Designing a minibinder for pregnancy-specific beta-1-glycoprotein 3

The target is an Ig-like C2-type domain of human pregnancy-specific beta-1-glycoprotein 3: PKPYITINNLNPRENKDVLAFTCEPKSENYTYIWWLNGQSLPVSPRVKRPIENRILILPSVTRNETGPYQCEIQDRYGGIRSYPVTLN

The starting minibinder, our first baseline, is: EKLYRALLILVYEDENGELDVDVEELDKVTEEELEKYRKKFEKAKEKLKKEGLEVSFIFQSRLLSPDDQ

In silico complex, binder last:
């Protein structure tokens, strides 16, 4: 099935509000990948991916980081990306 | 008999300036259980603030329908 993203705040204040994205559904058989503007998000000490990458936490965002955001679920047969989410 | 799904997150910088997070994801919990976890996280937030850390607490919950079960 196609995954979907939930988010705590679609209207974050620049450089102020913490964002948490969740990729649904949860499954022990899935691995999770996050995409921003069609590119995988880089490893950074300021970007956290708890719960085995299913949750993406950004301590702040700038105007250049409004999206589109996607999550991708992968199993041994392939991967499927969510519909995109763009911040306002 | 109401059951909830919830996400509780603390985000803070440790004493070295590194970002750290504490996360709890709850499924099919009662309102009483949810309040217990919420109070636990609020207490943890206050402890970190007393240590001088900048702390953010994100709390999301959703009442589950019969279709969610």
């Amino acid at each position: 099935p196609k995954p979907y993203i939930t988010i705590n705040n679609l209207n974050p204040r620049e450089n102020k509000d913490v964002l948490a994205f969740t990729c649904e559904p949860k499954s022990e058989n899935y691995t999770y990948i996050w995409w921003l503007n069609g590119q995988s998000l880089p490893v950074s000490p300021r970007v956290k991916r708890p719960i085995e990458n299913r949750i993406l936490i950004l301590p702040s965002v700038t105007r250049n980081e409004t999206g589109p955001y996607q999550c991708e679920i992968q199993d041994r047969y392939g991967g499927i990306r969510s519909y995109p989410v763009t911040l306002n | 008999e109401k059951l909830y799904r919830a996400l509780l997150i603390l985000v803070y910088e440790d004493e070295n300036g590194e970002l750290d997070v504490d996360v709890e994801e709850l499924d099919k919990v009662t309102e009483e259980e949810l309040e217990k976890y919420r109070k636990k996280f609020e207490k943890a937030k206050e402890k970190l603030k007393k240590e001088g850390l900048e702390v953010s607490f994100i709390f999301q919950s959703r009442l589950l329908s019969p279709d969610d079960q």

Every structure and binding effect here is a computer prediction, not a measurement.

1. Problem: Binder E25, on strand 2, forms a salt bridge with target R54 but lies near the like-charged target E24. What does the replacement E25W do? Solution: The candidate is predicted to bind far more weakly, with no reliable placement on the target. Losing the attraction to R54 may outweigh any relief from repulsion.

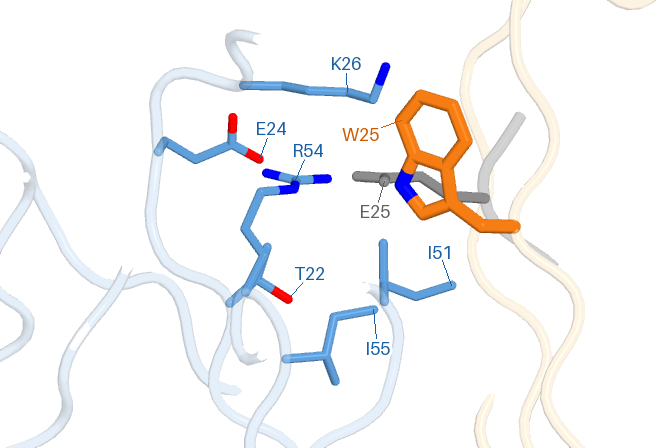
E25W near target E24, K26 and R54, with the old side chain gray, the new one orange and target residues blue. In every panel, a dashed line is a polar contact in that particular model; only those that persist from model to model count as bonds in the text.

2. Problem: How does E25N fare, exchanging that same partner of target R54 for a small, neutral amide? Solution: The modelled interface again deteriorates sharply, and the pose is uncertain. Since both large and small neutral residues fail, the missing charge is a likelier cause than bulk.

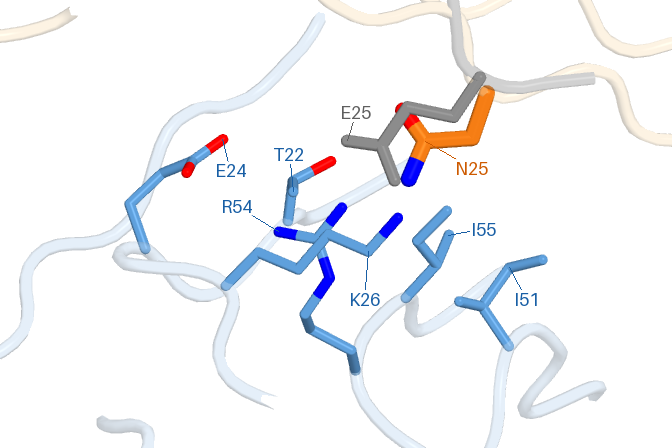
E25N beside target E24, K26 and R54.

3. Problem: Binder V11, on strand 1, rests against target V18, while G17 on strand 2 has no lasting contact. What follows from V11I with G17D? Solution: The pair is computed to be highly unfavorable, leaving no trustworthy pose. Isoleucine may crowd V18, or the backbone may need glycine's flexibility.

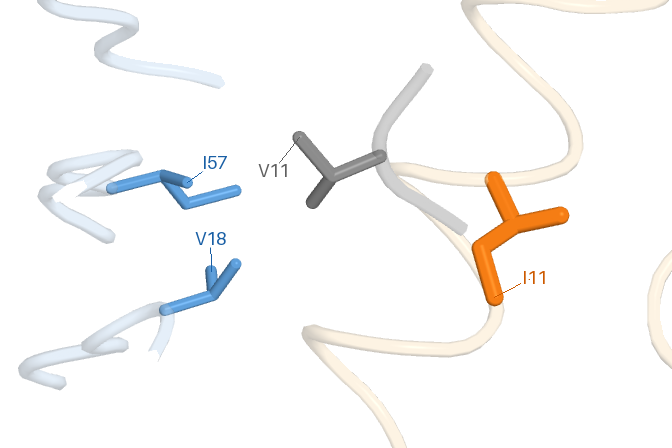
V11I, overlaid on the baseline pose, near target V18 and I57.

4. Problem: Binder I9 touches target I57, V21 meets target K48 and I57, and V23 meets target P50 and I51. What happens with I9H, V21I and V23L? Solution: Predicted binding is much weaker, and the binder cannot be placed reliably. A polar ring and two larger side chains may disrupt a snug hydrophobic patch, though their effects cannot be separated.

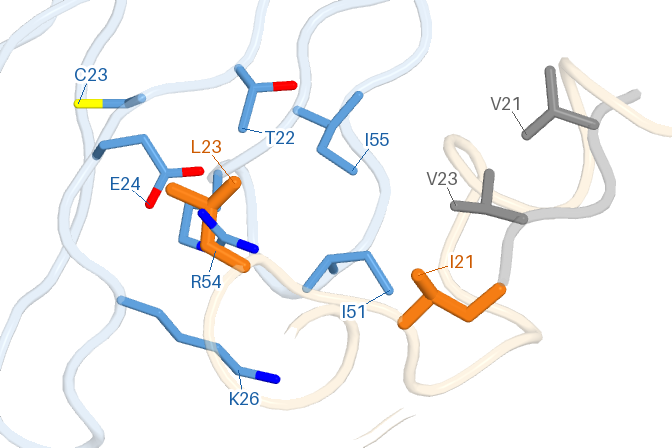
V23L and V21I, overlaid on the baseline pose, with target I51, R54 and I55.

5. Problem: Binder R5 and E13, on strand 1, form salt bridges with target E24 and R46 respectively, and I58 on strand 3 touches target N8 and V18. How do R5Y, E13K and I58N perform? Solution: The modelled interface deteriorates greatly. Y5 only grazes target T22, K13 finds no steady partner, and N58 keeps just V18. Binder V21 and V23 also lose target I57 and I51. The loss of both salt bridges and some packing probably adds up.

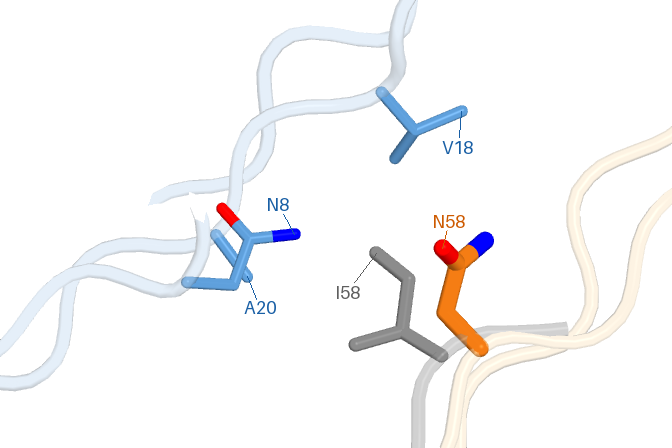
I58N with target N8, V18 and A20.

6. Problem: Binder L19, on strand 2, lies against target R46, K48 and P59, with a backbone hydrogen bond to K48. What if L19E joins I9F, at the contact with target I57, and G17E, at a position without a partner? Solution: The combination is computed to be strongly unfavorable, with no dependable pose. Despite the positive charges nearby, position 19 may need nonpolar surface, although either other replacement could be responsible.

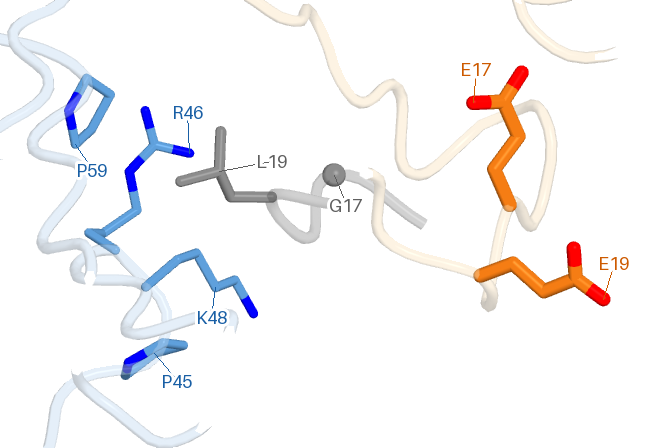
L19E and G17E, overlaid on the baseline pose, near target R46, K48 and P59.

7. Problem: Binder I9 and V21 share target I57, and E25 pairs with target R54. What comes of I9V, V21I and E25K? Solution: This candidate is predicted to bind much more weakly and has no convincing placement. Lysine would repel R54, which fits the earlier results at position 25, but the altered packing may also contribute.

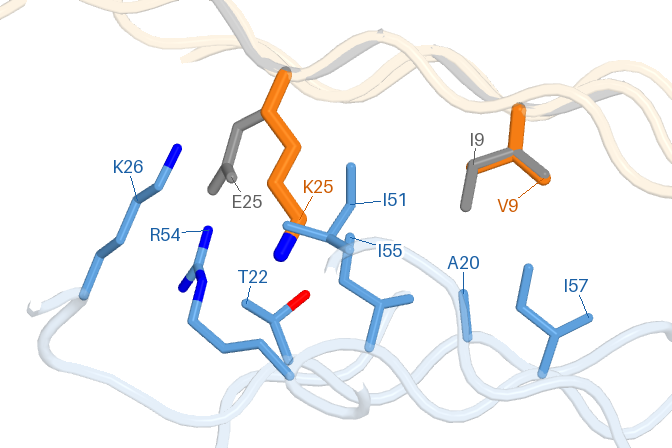
E25K and I9V, overlaid on the baseline pose, with target K26, R54 and I57.

8. Problem: Binder Q60, on strand 3, leans on target N8. What is the effect of shortening it with Q60N? Solution: Predicted binding weakens. N60 scarcely reaches N8, suggesting that this position needs a longer side chain.

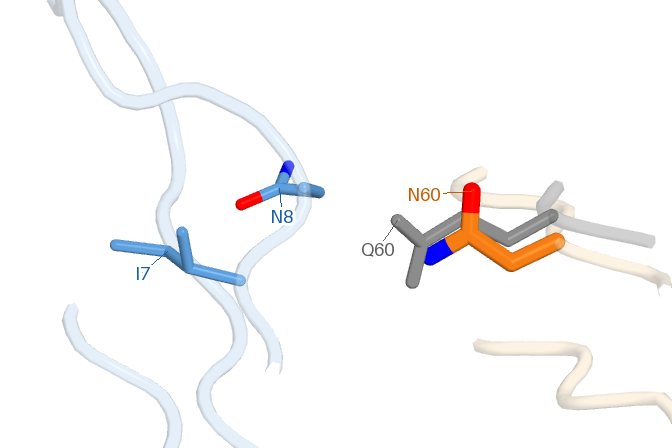
Q60N beside target I7 and N8.

9. Problem: What does L19F do to the binder's contact with target R46, K48 and P59? Solution: The modelled interface improves, and this candidate becomes the baseline. F19 keeps all three neighbors and adds target P45 and V47, although the backbone hydrogen bond is no longer seen. Binder E25 also gains a salt bridge with target K26. The broad ring probably covers the prolines and the hydrocarbon parts of the basic side chains better than leucine does.

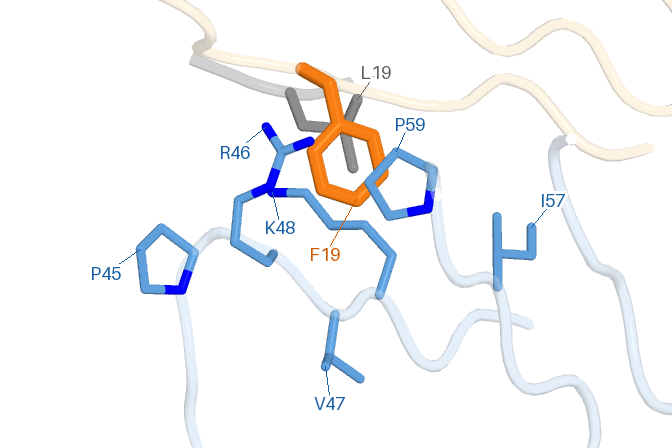
L19F among target P45, R46, V47, K48 and P59.

10. Problem: Binder D68 sits in a loop at the end of the chain, without steady target contact. Does D68E matter? Solution: Predicted binding is essentially unchanged, so the baseline stays. E68 keeps the charge and likewise finds no partner.

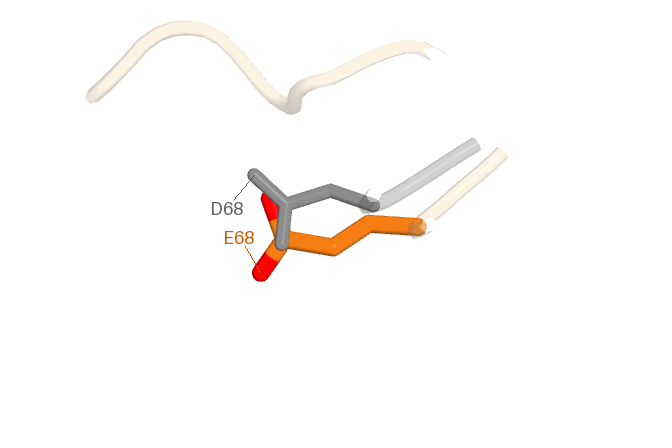
D68E, with no target residue close enough to draw.

11. Problem: What happens when Q60M, at the contact with target N8, accompanies D68E in the binder's tail? Solution: The candidate is predicted to bind more tightly, and both replacements enter the baseline. M60 spans target T6, I7 and N8, while E68 lies near the like-charged target E24. Binder D27 gains a salt bridge with target K26, and F19 regains the backbone hydrogen bond but loses some packing. Since D68E alone is neutral, the gain probably comes from methionine's long, flexible, nonpolar side chain.

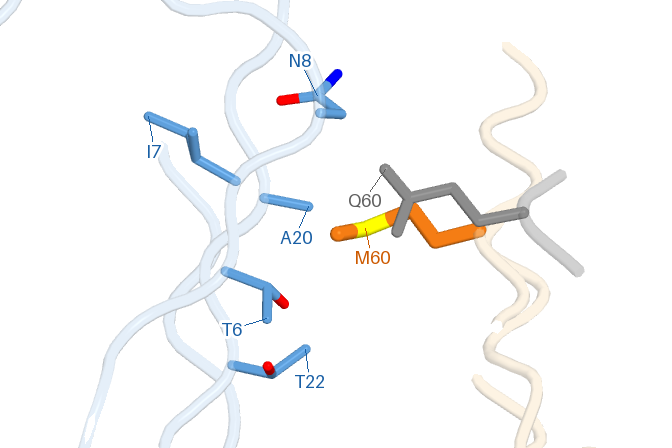
Q60M with target T6, I7, N8, A20 and T22.

12. Problem: Binder L7, on strand 1, touches target I55, while E13 and E18 have no steady partner in this baseline. How do L7H, E13F and E18N fare? Solution: The trio is computed to be favorable and is carried forward. H7 still touches I55, F13 reaches target P59, and N18 makes no lasting contact. Binder F19 recovers its packing with target R46 and K48 while losing the hydrogen bond, and M60 adds target A20. The new ring against proline is a plausible benefit, but no replacement is tested alone.

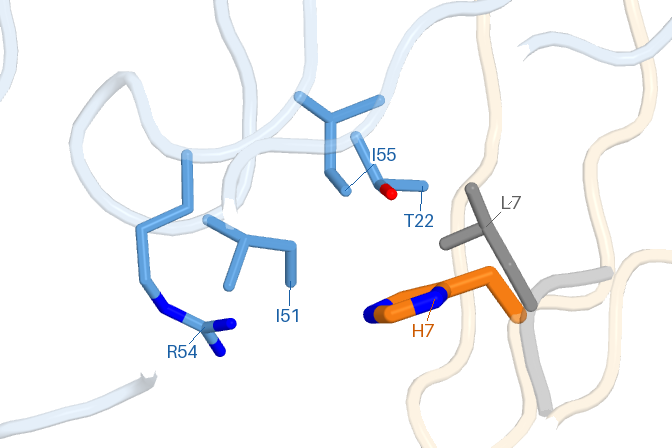
L7H near target T22, I51, R54 and I55.

13. Problem: Binder F13 rests on target P59. What does the larger ring of F13W bring? Solution: The modelled interface is about as good as before, and F13 stays. W13 touches both P59 and target V18, but binder V11 loses V18, so the contact seems merely to change hands.

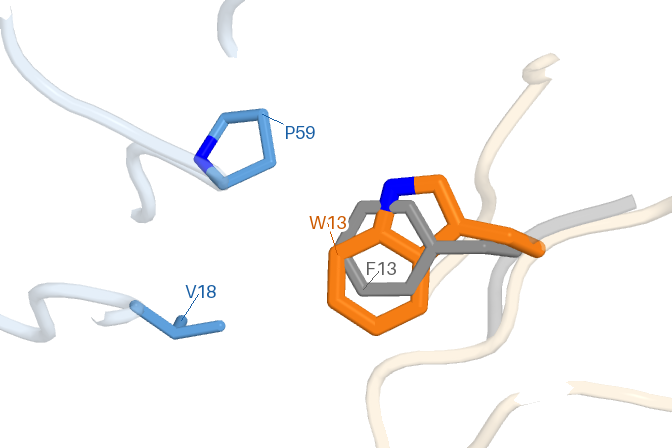
F13W beside target V18 and P59.

14. Problem: Binder R5 pairs with target E24, I9 touches target I57, and E25 now bridges target K26 and R54 while touching I51. What results from R5V, I9E and E25D? Solution: Predicted binding is far weaker, and no reliable pose emerges. Valine cannot form the salt bridge, glutamate puts charge against a hydrophobic residue, and aspartate may be too short. Any of these could explain the loss.

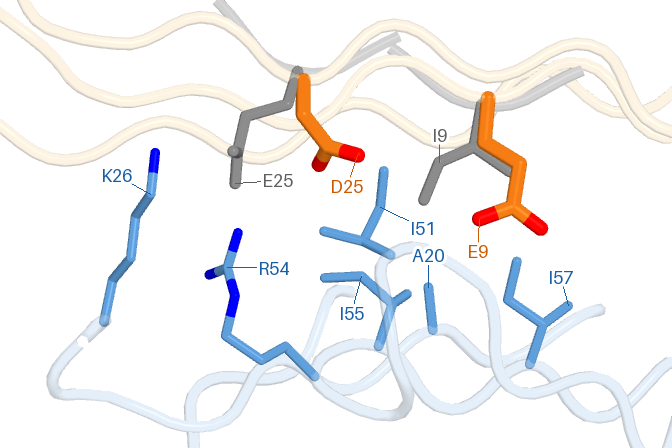
E25D and I9E, overlaid on the baseline pose, with target K26, R54 and I57.

15. Problem: Binder D20 brushes target K48, D27 pairs with target K26, and I58 meets target N8, V18 and A20. How do D20I, D27G and I58V perform? Solution: The modelled interface deteriorates markedly. I20 and G27 have no steady partners, V58 retains only N8, and the salt bridge from binder R5 to target E24 disappears. Lost charge pairs and thinner packing probably share the blame.

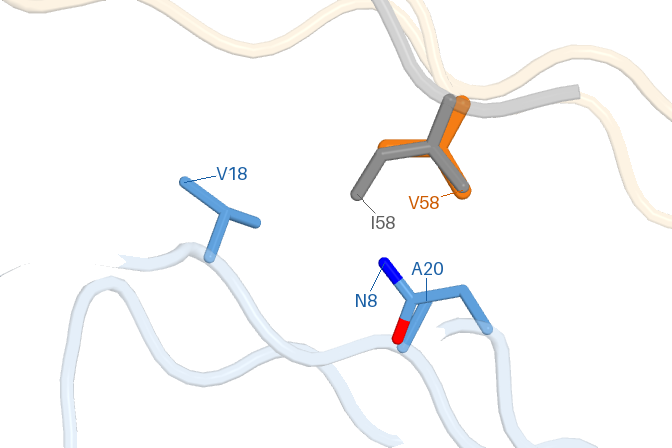
I58V with target N8, V18 and A20.

16. Problem: Binder S65 lies in a loop and has no lasting target contact. What does S65T do? Solution: It is computed to be roughly neutral and is not kept. T65 also stays clear of the target, so its extra methyl group presumably has nothing to meet.

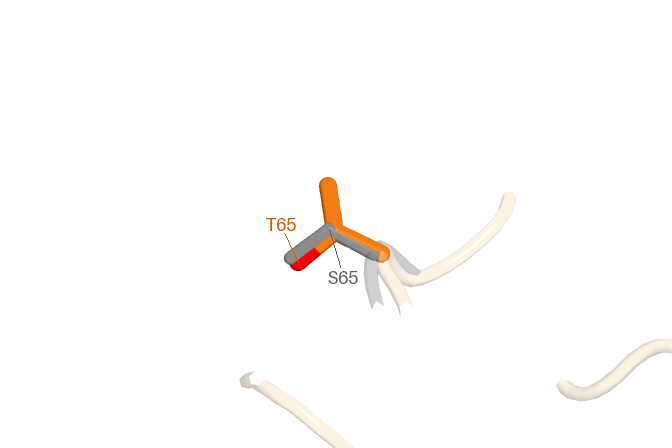
S65T, with no target residue within drawing range.

17. Problem: Binder E1 in a loop, F41 in the helix and S61 on strand 3 all lack steady target contacts. What follows from E1M, F41A and S61K? Solution: Predicted binding hardly changes, and the baseline stands. None of the new residues engages the target, and binder M60 loses target T6 at little apparent cost.

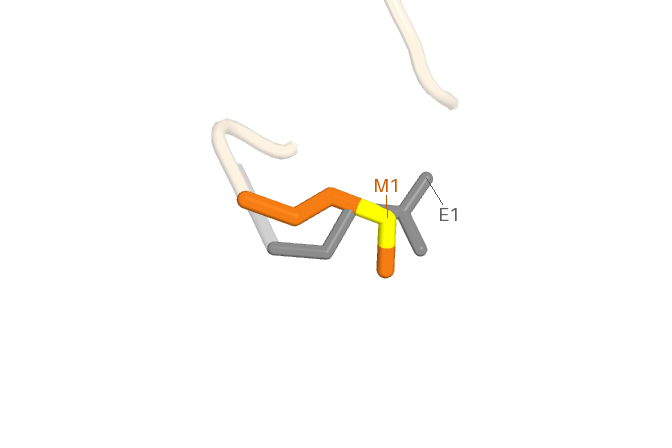
E1M, with no target residue near enough to show.

18. Problem: Binder R5 pairs with target E24, V11 touches target V18, and M60 covers target T6, I7, N8, A20 and T22. What happens with R5E, V11L and M60Y? Solution: The candidate is predicted to bind far more weakly and is set aside. E5 faces E24 with the same charge, while L11 keeps V18 and adds target P59. Y60 hydrogen-bonds to T22 but loses T6 and I7, and binder D27 loses its salt bridge with target K26. Charge reversal is a likely contributor, though it is not isolated.

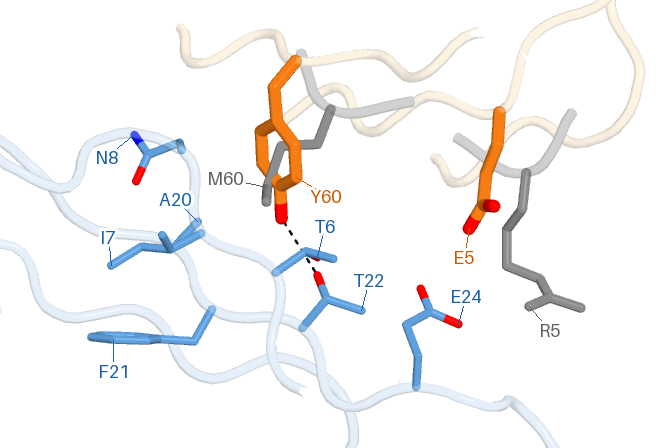
M60Y and R5E with target T6, N8, A20, T22 and E24.

The best design is candidate 12, which carries L7H, E13F, E18N, L19F, Q60M and D68E. It has a confidently modelled interface and is predicted to bind far more tightly than the starting design. Its sequence is: EKLYRAHLILVYFDENGNFDVDVEELDKVTEEELEKYRKKFEKAKEKLKKEGLEVSFIFMSRLLSPDEQ

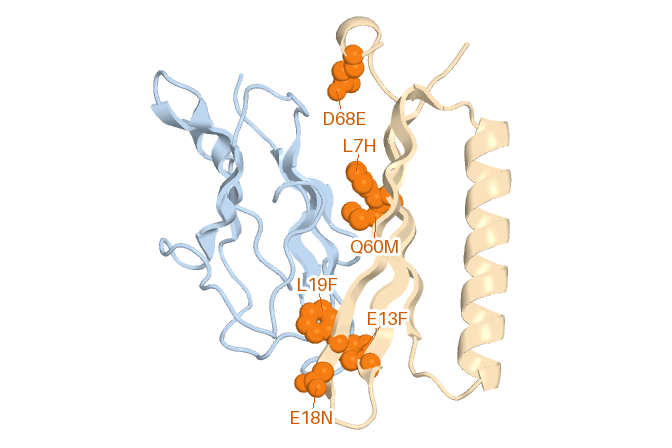
The whole final complex, with the target pale blue, the binder pale orange and side chains that differ from the start as orange spheres.

The predictions favor a binder whose strands present a largely nonpolar face bordered by matched charges. Aliphatic residues at binder positions 9, 11, 21, 23 and 58 cover target V18, A20, P50, I51 and I57, and H7 meets target I55. Phenylalanine suits position 19, against target R46, K48 and P59, and an aromatic ring at 13 can share P59. Position 60 does best with long, flexible methionine, reaching from target T6, I7 and N8 to A20 and T22.

Among the charges, the clearest preference is for glutamate at binder position 25, facing target K26 and R54. Binder D27 also pairs with K26, while R5 and R62 pair with target E24, and R62 hydrogen-bonds to target Y4.

The predictions argue against neutralizing position 25 or shortening position 60. They also disfavor removing or reversing the charge at 5 and resizing or adding polarity to the aliphatic patch, although that evidence comes only from combined replacements. Small changes in the binder's tail offer little on their own.